Scientist: The target is a DUF3572 domain-containing protein from Rhodospirillales: MKAEQAETIGLMALAYLAGREDLLQRFLGETGMSAGDLRAAAGDPAALGGILDFLLGDDSRVLDFAAGAGLRPEDPLRARHSLPGHHPGDRGAL

The starting nanobody, numbered sequentially along its chain, is: EVQLVESGGGLVQAGGSLRLSCVASGITISLHLMAWYRQPPGNERDWVATIIRGVILYADSVKGRFTVSRDNAKNTLYLQMNSLEPEDTATYYCWDFQREIWGQGTLVTVSS

The predicted pose of the binder on its target:
């Protein structure tokens, strides 16, 4: 997947999260990310990758995201692999 | 001075249409994550739609009835509301995520 496509999908994930306060609060709690970090995420491909990791952590959530965004079910994972900071299986890494 | 100013609200019968505007001044919103929220009387503020870099997402309750657009030359965000229902009655707010600012709101009342 090209980087521009992956960033667009990452921006869709940010938009999805920003509209769902319960998911947003869970994301911040799970990642340790501050609200300020999230506000900067639109310009930060690594942060967009982290948002996709959060969605990919729950099959029903990522499928709901993909359906609402008009994406194929595999697109969020493919986008994640094209964004920086990917670390499969370890959400607590430095 | 940075401001968002909503307009276009009013009283409309069920099934009708309204177009809301959010004019930004003191900032350029073309690359910002912008959103529409609404607050029904006596209730919490609910998300309606979000736009960033041409990507648009809608709440399920408004999909197919509401359309967001942005006119970059006028630095203005729009919300076109069609097939309005009494449940759409609310104060509608424009929001800029990057600047953490809200507009003052515009009241929409949908009568049955």
């Amino acid at each position: 997947m090209k980087a521009e496509q992956a960033e667009t999908i990452g921006l869709m994930a940010l938009a999805y999260l920003a509209g769902r306060e319960d998911l947003l609060q869970r994301f911040l709690g799970e990642t340790g990310m501050s609200a300020g970090d999230l506000r900067a995420a639109a310009g930060d491909p690594a942060a967009l990758g982290g948002i996709l990791d959060f969605l990919l952590g729950d099959d029903s959530r990522v499928l709901d995201f993909a359906a609402g965004a008009g994406l194929r079910p595999e697109d969020p994972l493919r986008a994640r692999h094209s964004l920086p900071g990917h670390h499969p299986g370890d959400r607590g890494a430095l | 001075e940075v401001q968002l100013v909503e307009s276009g609200g009013g009283l409309v019968q069920a099934g009708g249409s309204l177009r809301l505007s959010c004019v930004a001044s003191g900032i350029t919103i073309s690359l910002h994550l912008m959103a529409w929220y609404r607050q029904p009387p006596g209730n919490e503020r609910d998300w309606v739609a979000t736009i960033i870099r041409g990507v648009i997402l809608y709440a399920d309750s408004v999909k197919g009835r509401f359309t967001v657009s942005r006119d970059n030359a006028k630095n203005t965000l729009y919300l076109q509301m069609n097939s309005l229902e009494p449940e759409d009655t609310a104060t509608y707010y424009c929001w800029d995520f990057q600047r953490e600012i809200w507009g003052q709101g515009t009241l929409v009342t949908v009568s049955s």

Colleague: Every structure and outcome here comes from a prediction model, so real binding may differ.

Scientist: What does the binder swap Leu33Glu do in CDR1?

Colleague: It brings a predicted loss. Leu33 rests against Leu14 on a target helix, and with glutamate the model cannot place the binder reliably. A charge is probably costly beside that greasy side chain.

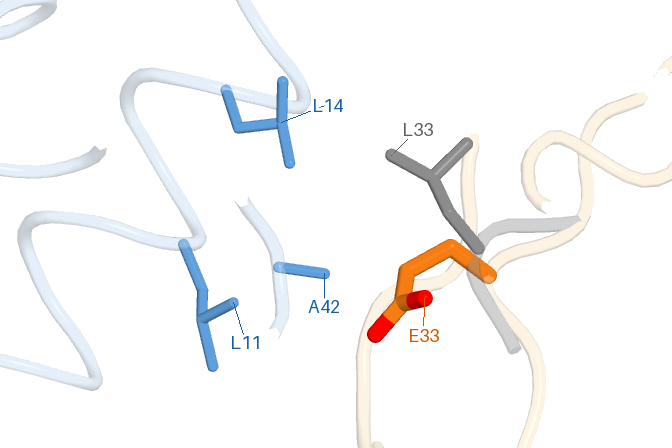
Leu33Glu near target Leu11, Leu14 and Ala42, with the old side chain gray, the new one orange and target residues blue. These views use one predicted model apiece and draw its polar contacts as dashes; only those that persist from model to model count as bonds in the text.

Scientist: And its neighbor, His32Asn?

Colleague: That candidate is predicted to bind more weakly. His32 has no consistent target partner, yet the binder's position becomes uncertain with asparagine. The contacts don't explain why.

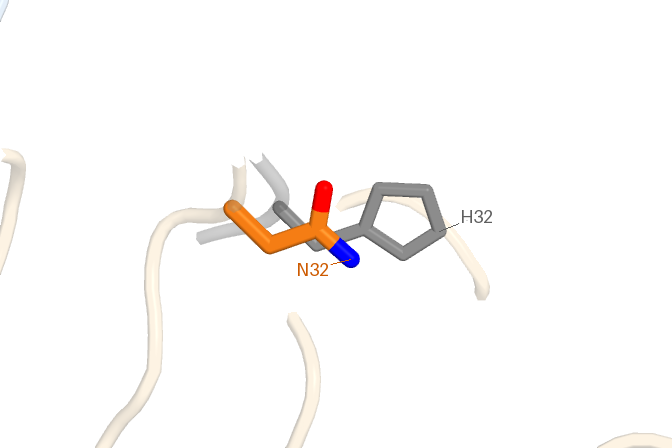
His32Asn, with no target residue close enough to draw.

Scientist: What about Phe97Asp in CDR3?

Colleague: The modelled interface deteriorates. Phe97 lies against target Leu38 and Arg39, and no dependable arrangement emerges with aspartate. An acid might seem a good match for arginine, but losing the nonpolar cover for Leu38 apparently matters more.

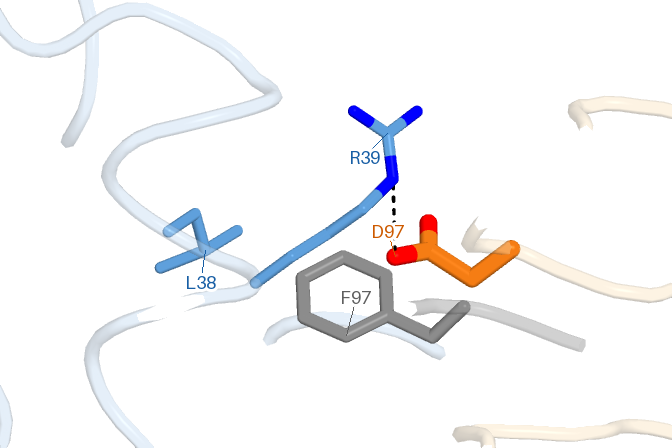
Phe97Asp beside target Leu38 and Arg39.

Scientist: Suppose Phe97Asp comes with Leu57Ile in CDR2.

Colleague: The pair is less likely to bind, by the model. Leu57 nestles among target Met12, Ala15, Tyr16 and Ala69, whereas this candidate has no clear placement. Since Phe97Asp is unfavorable alone, we can't judge the isoleucine.

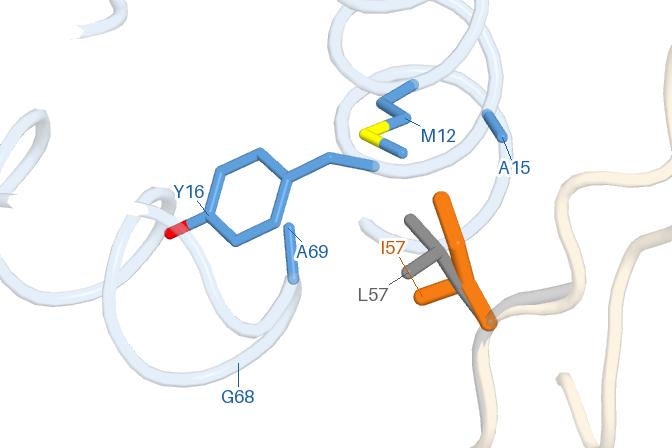
Leu57Ile among target Met12, Ala15, Tyr16, Gly68 and Ala69.

Scientist: How does His32Glu fare together with Leu57Gln?

Colleague: It is a predicted loss, so the starting design remains the current lead. The docking becomes unreliable. Glutamine puts a polar amide into the largely nonpolar patch that Leu57 occupies, a plausible cost, though the new charge at binder position 32 could also contribute.

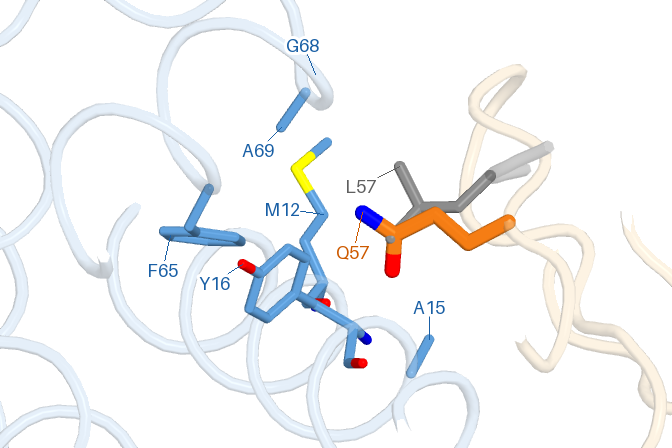
Leu57Gln among target Met12, Ala15, Tyr16, Phe65, Gly68 and Ala69.

Scientist: What happens with His32Asn plus Gln98Phe in CDR3?

Colleague: The modelled interface improves, and both swaps enter the current lead. Gln98 only grazes target Arg39 and Ala42, while Phe98 settles against Leu38 and Arg39 and hydrogen-bonds to Arg39 through its backbone. The binder's Phe97 trades Arg39 for target Leu24, and its Glu100 gives up a salt bridge to Arg39.

Asn32 still has no regular partner and is unfavorable alone, which points to Phe98 as the helpful change. Its ring probably suits both the leucine and the long hydrocarbon stem of the arginine.

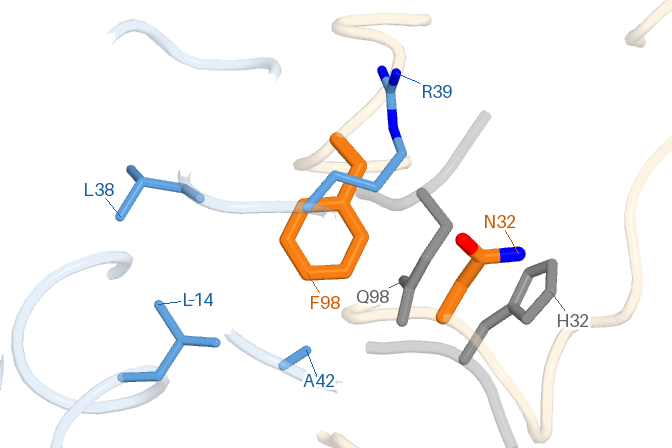
Gln98Phe and His32Asn, with target Leu14, Leu38, Arg39 and Ala42.

Scientist: From there, what do Leu57Gln and Phe98Arg do?

Colleague: They produce a large predicted loss. Leu57 meets target Ala15, Tyr16 and Ala69, and Phe98 covers Leu38 and Arg39; with both replaced, the model finds no convincing complex. Arg98 might also repel the target's Arg39, but the two swaps can't be separated.

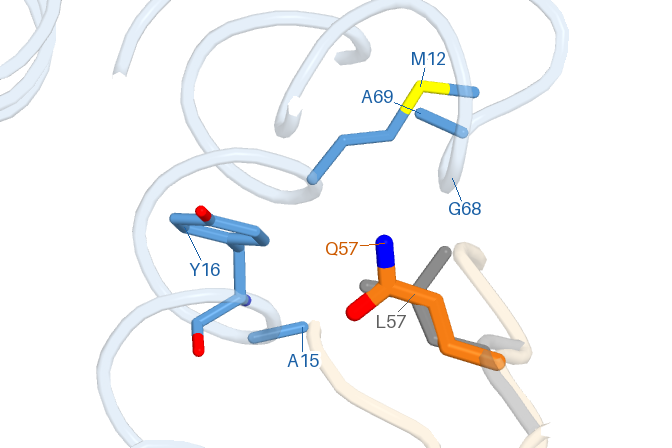
Leu57Gln near target Met12, Ala15, Tyr16, Gly68 and Ala69.

Scientist: What about Leu33Ile?

Colleague: It is predicted to bind much more weakly. In the current lead, Leu33 touches target Leu14 and Ala18, and isoleucine leaves the placement in doubt. It is just as greasy but branches nearer the backbone. Taken with the glutamate result, this suggests the site needs leucine's shape as well as its nonpolar character.

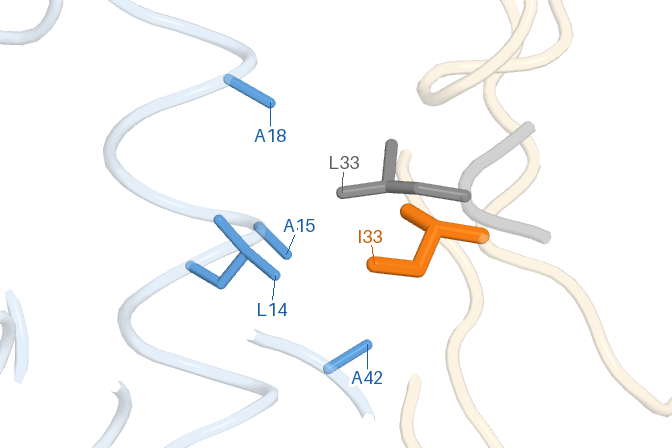
Leu33Ile beside target Leu14, Ala15, Ala18 and Ala42.

Scientist: And Thr50Ile in CDR2 with Glu100Asp in CDR3?

Colleague: The modelled interface deteriorates sharply. Thr50 sits against target Ala15 and Glu100 just brushes Ala35, while the candidate has no settled position. Isoleucine may crowd the helix at Ala15, though the shorter acid could be responsible too.

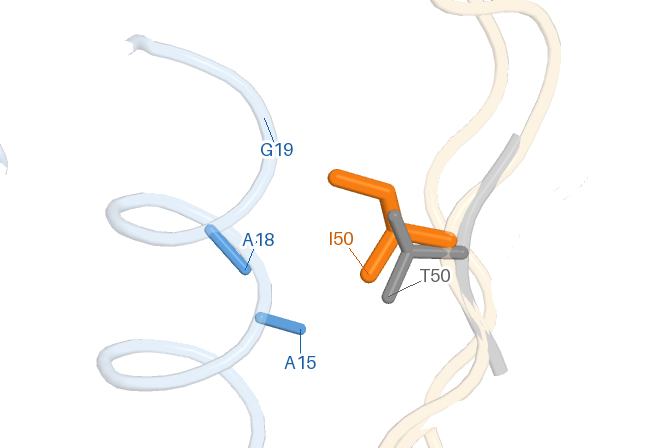
Thr50Ile facing target Ala15, Ala18 and Gly19.

Scientist: What comes of Gly54Asp in CDR2?

Colleague: A predicted gain, and Asp54 joins the current lead. Neither glycine nor aspartate makes a lasting target contact here, so the contacts offer no explanation. Replacing flexible glycine might steady the loop, but that is conjecture.

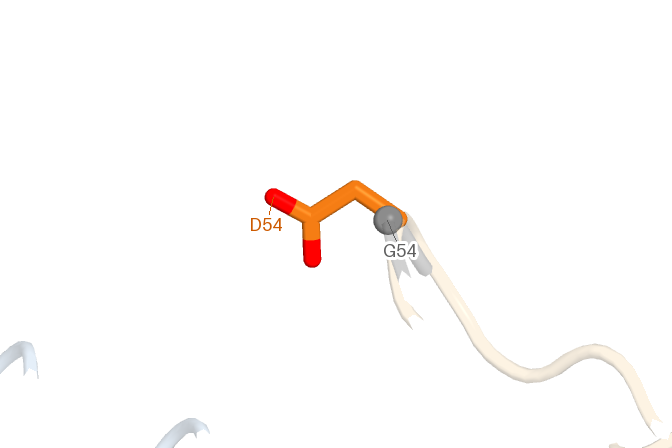
Gly54Asp, with no target residue within drawing range.

Scientist: How about Arg53Asn next door?

Colleague: That makes the binder far less likely to bind, by the model. Arg53 leans on target Leu11, and asparagine yields no trustworthy docking. Arginine's long stem can offer a nonpolar surface that a short amide probably cannot.

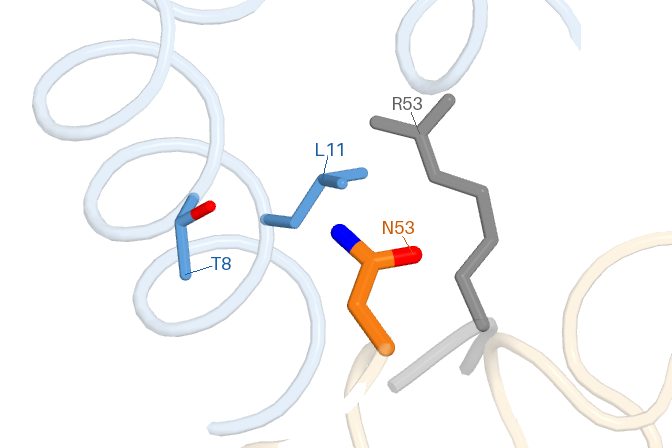
Arg53Asn near target Thr8 and Leu11.

Scientist: What if Phe98Gln restores the original residue there?

Colleague: The predicted loss is large. The ring's contacts with target Leu38 and Arg39 give way to an uncertain complex. As the only swap, it supports the inference that Phe98 drives the earlier paired gain.

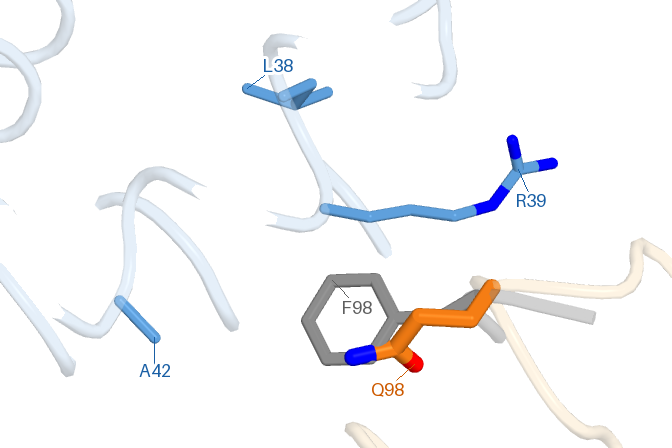
Phe98Gln beside target Leu38, Arg39 and Ala42.

Scientist: And Arg53Met with Val55Ile, both in CDR2?

Colleague: Together they are predicted to bind much more weakly. Arg53 and Val55 share target Leu11, and Val55 also reaches Met12. Both replacements are nonpolar, yet the model can't position the candidate with confidence. Matching a greasy surface seems insufficient, although either swap could be the cause.

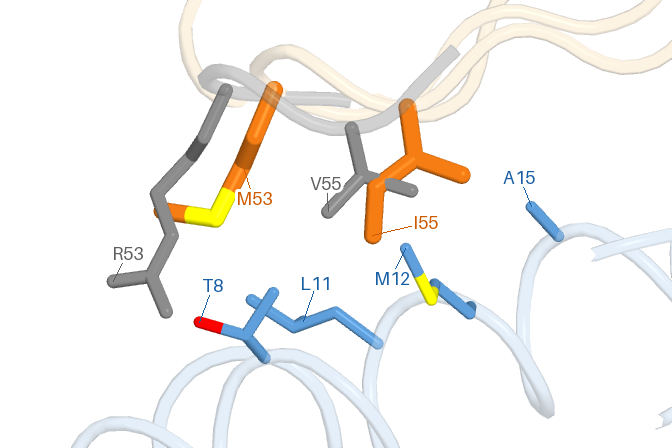
Val55Ile and Arg53Met, with target Thr8, Leu11, Met12 and Ala15.

Scientist: What does Phe97Leu do?

Colleague: It gives a large predicted gain and is carried into the current lead. Phe97 spans target Ala18, Leu24 and Leu38, whereas Leu97 keeps only Leu38. Meanwhile, the binder's Trp95 comes against target Ala18, and its Glu100 against Ala35.

The smaller side chain may let its neighbors seat better while retaining the nonpolar character that aspartate lacks. A residue can touch less of the target and still serve the whole interface better.

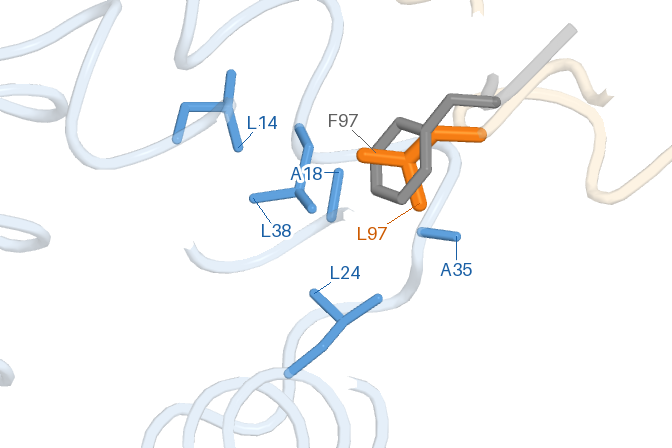
Phe97Leu among target Leu14, Ala18, Leu24, Ala35 and Leu38.

Scientist: Suppose Asn32His and Leu97Phe go back in together.

Colleague: The modelled interface deteriorates greatly. In the current lead, Asn32 hydrogen-bonds to target Arg39, which His32 doesn't do. Phe97 touches target Leu38 and Ala18, and the binder's Trp95 loses Ala18, consistent with the ring getting in its way. The binder's Arg99 also moves away from the like-charged Arg39, evidently without compensating. Undoing Phe97Leu could account for much of the loss, so the worth of Asn32 stays unclear.

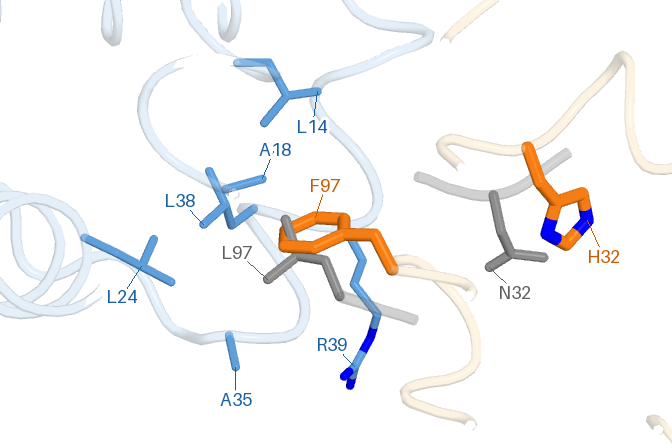
Leu97Phe and Asn32His, with target Leu14, Ala18, Leu24, Ala35, Leu38 and Arg39.

Scientist: What about Val55Asn paired with Phe98His?

Colleague: By the model, that candidate is much less likely to bind, and its orientation is unresolved. Val55 contacts target Leu11 and Met12, and Phe98 contacts Leu38 and Arg39. Both sites become more polar, even though histidine keeps a ring. That probably suits them poorly, but their shares are unknown.

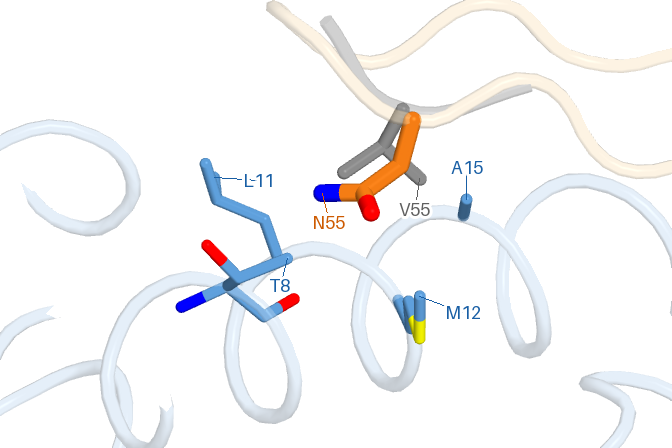
Val55Asn near target Thr8, Leu11, Met12 and Ala15.

Scientist: How does Phe98Gln fare now that Leu97 is present?

Colleague: It is again a large predicted loss. This time Gln98 lies along target Arg39 and hydrogen-bonds to it, but misses Leu38. The binder's Trp95 loses target Ala18, its Ile52 picks up Ala42, and its Arg99 moves clear of Arg39. A new hydrogen bond and less charge repulsion apparently don't repay the lost nonpolar contact.

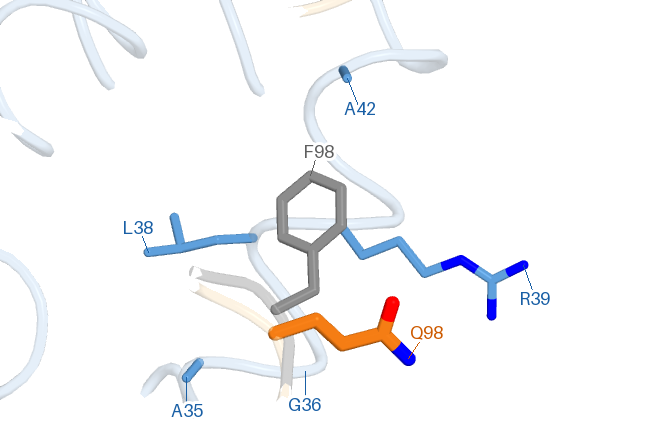
Phe98Gln with target Ala35, Gly36, Leu38, Arg39 and Ala42.

Scientist: And Phe98Leu?

Colleague: Binding is predicted to be far weaker. With leucine replacing the ring over target Leu38 and Arg39, no reliable complex forms in the model. Position 98 seems to need phenylalanine's broad, flat, nonpolar face, although leucine is favored just one residue earlier.

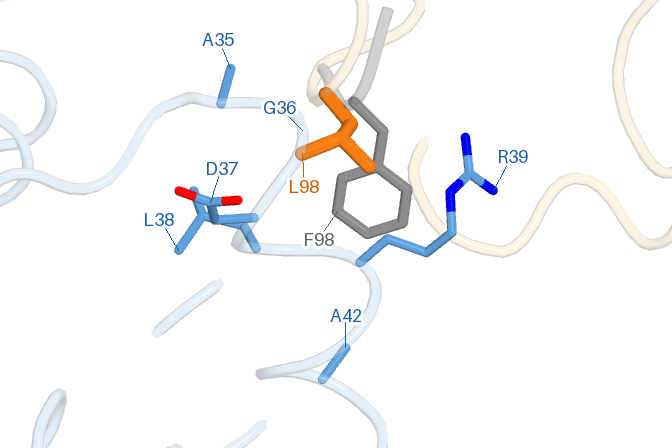
Phe98Leu with target Ala35, Gly36, Asp37, Leu38, Arg39 and Ala42.

Scientist: What does Arg53Leu do?

Colleague: The modelled interface deteriorates markedly. Leu53 still touches target Leu11, as Arg53 does, but the binder's Ile52 loses Leu11 and its Leu97 loses Leu38. Keeping the local contact isn't enough. Given the asparagine and methionine candidates, arginine's length or charge may help align the binder, though the contacts don't show how.

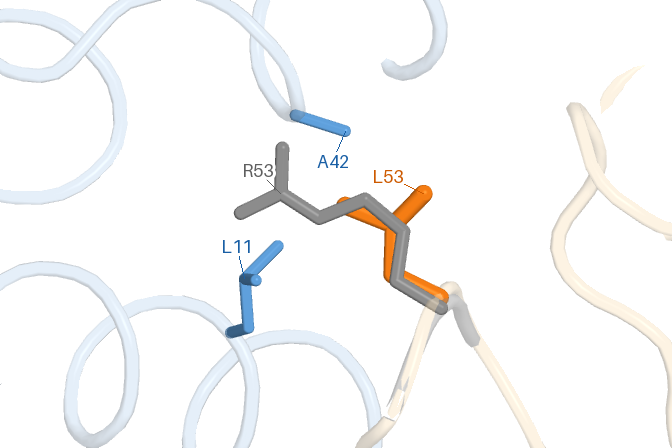
Arg53Leu near target Leu11 and Ala42.

Scientist: Which design is best overall?

Colleague: The one carrying His32Asn, Gly54Asp, Phe97Leu and Gln98Phe. It has a confidently modelled interface and is predicted to bind far more tightly than the start: EVQLVESGGGLVQAGGSLRLSCVASGITISLNLMAWYRQPPGNERDWVATIIRDVILYADSVKGRFTVSRDNAKNTLYLQMNSLEPEDTATYYCWDLFREIWGQGTLVTVSS

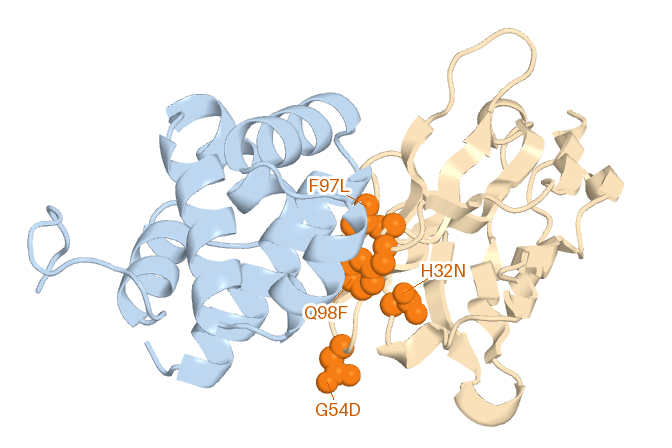
The whole final complex, with the target pale blue, the binder pale orange and side chains that differ from the start as orange spheres.

Scientist: So what does this target want from a binder?

Colleague: The predictions favor closely fitted, mostly nonpolar contact with its helices. Along the target stretch from Leu11 to Gly19, the binder offers Leu33, Trp47, Thr50, Ile52, Arg53, Val55, Leu57 and Trp95. Of these, Leu33 and Arg53 are best supported by single swaps. The binder's framework residues Tyr37 and Lys63 hydrogen-bond to the backbone of target Ala18 and Gly68, respectively, though neither is tested.

At target Leu38 and Arg39, the model prefers a medium nonpolar side chain at binder position 97 and a phenylalanine ring at 98. Asn32 adds a hydrogen bond of uncertain value, and Asp54 is favored without a direct contact.

The predictions argue against acids at binder positions 33 and 97, against giving up Phe98 or Arg53, and, less firmly, against polar residues at 55 and 57. They also discourage treating greasy side chains as interchangeable: leucine is preferred to isoleucine at 33 and to phenylalanine at 97, while phenylalanine is preferred to leucine at 98.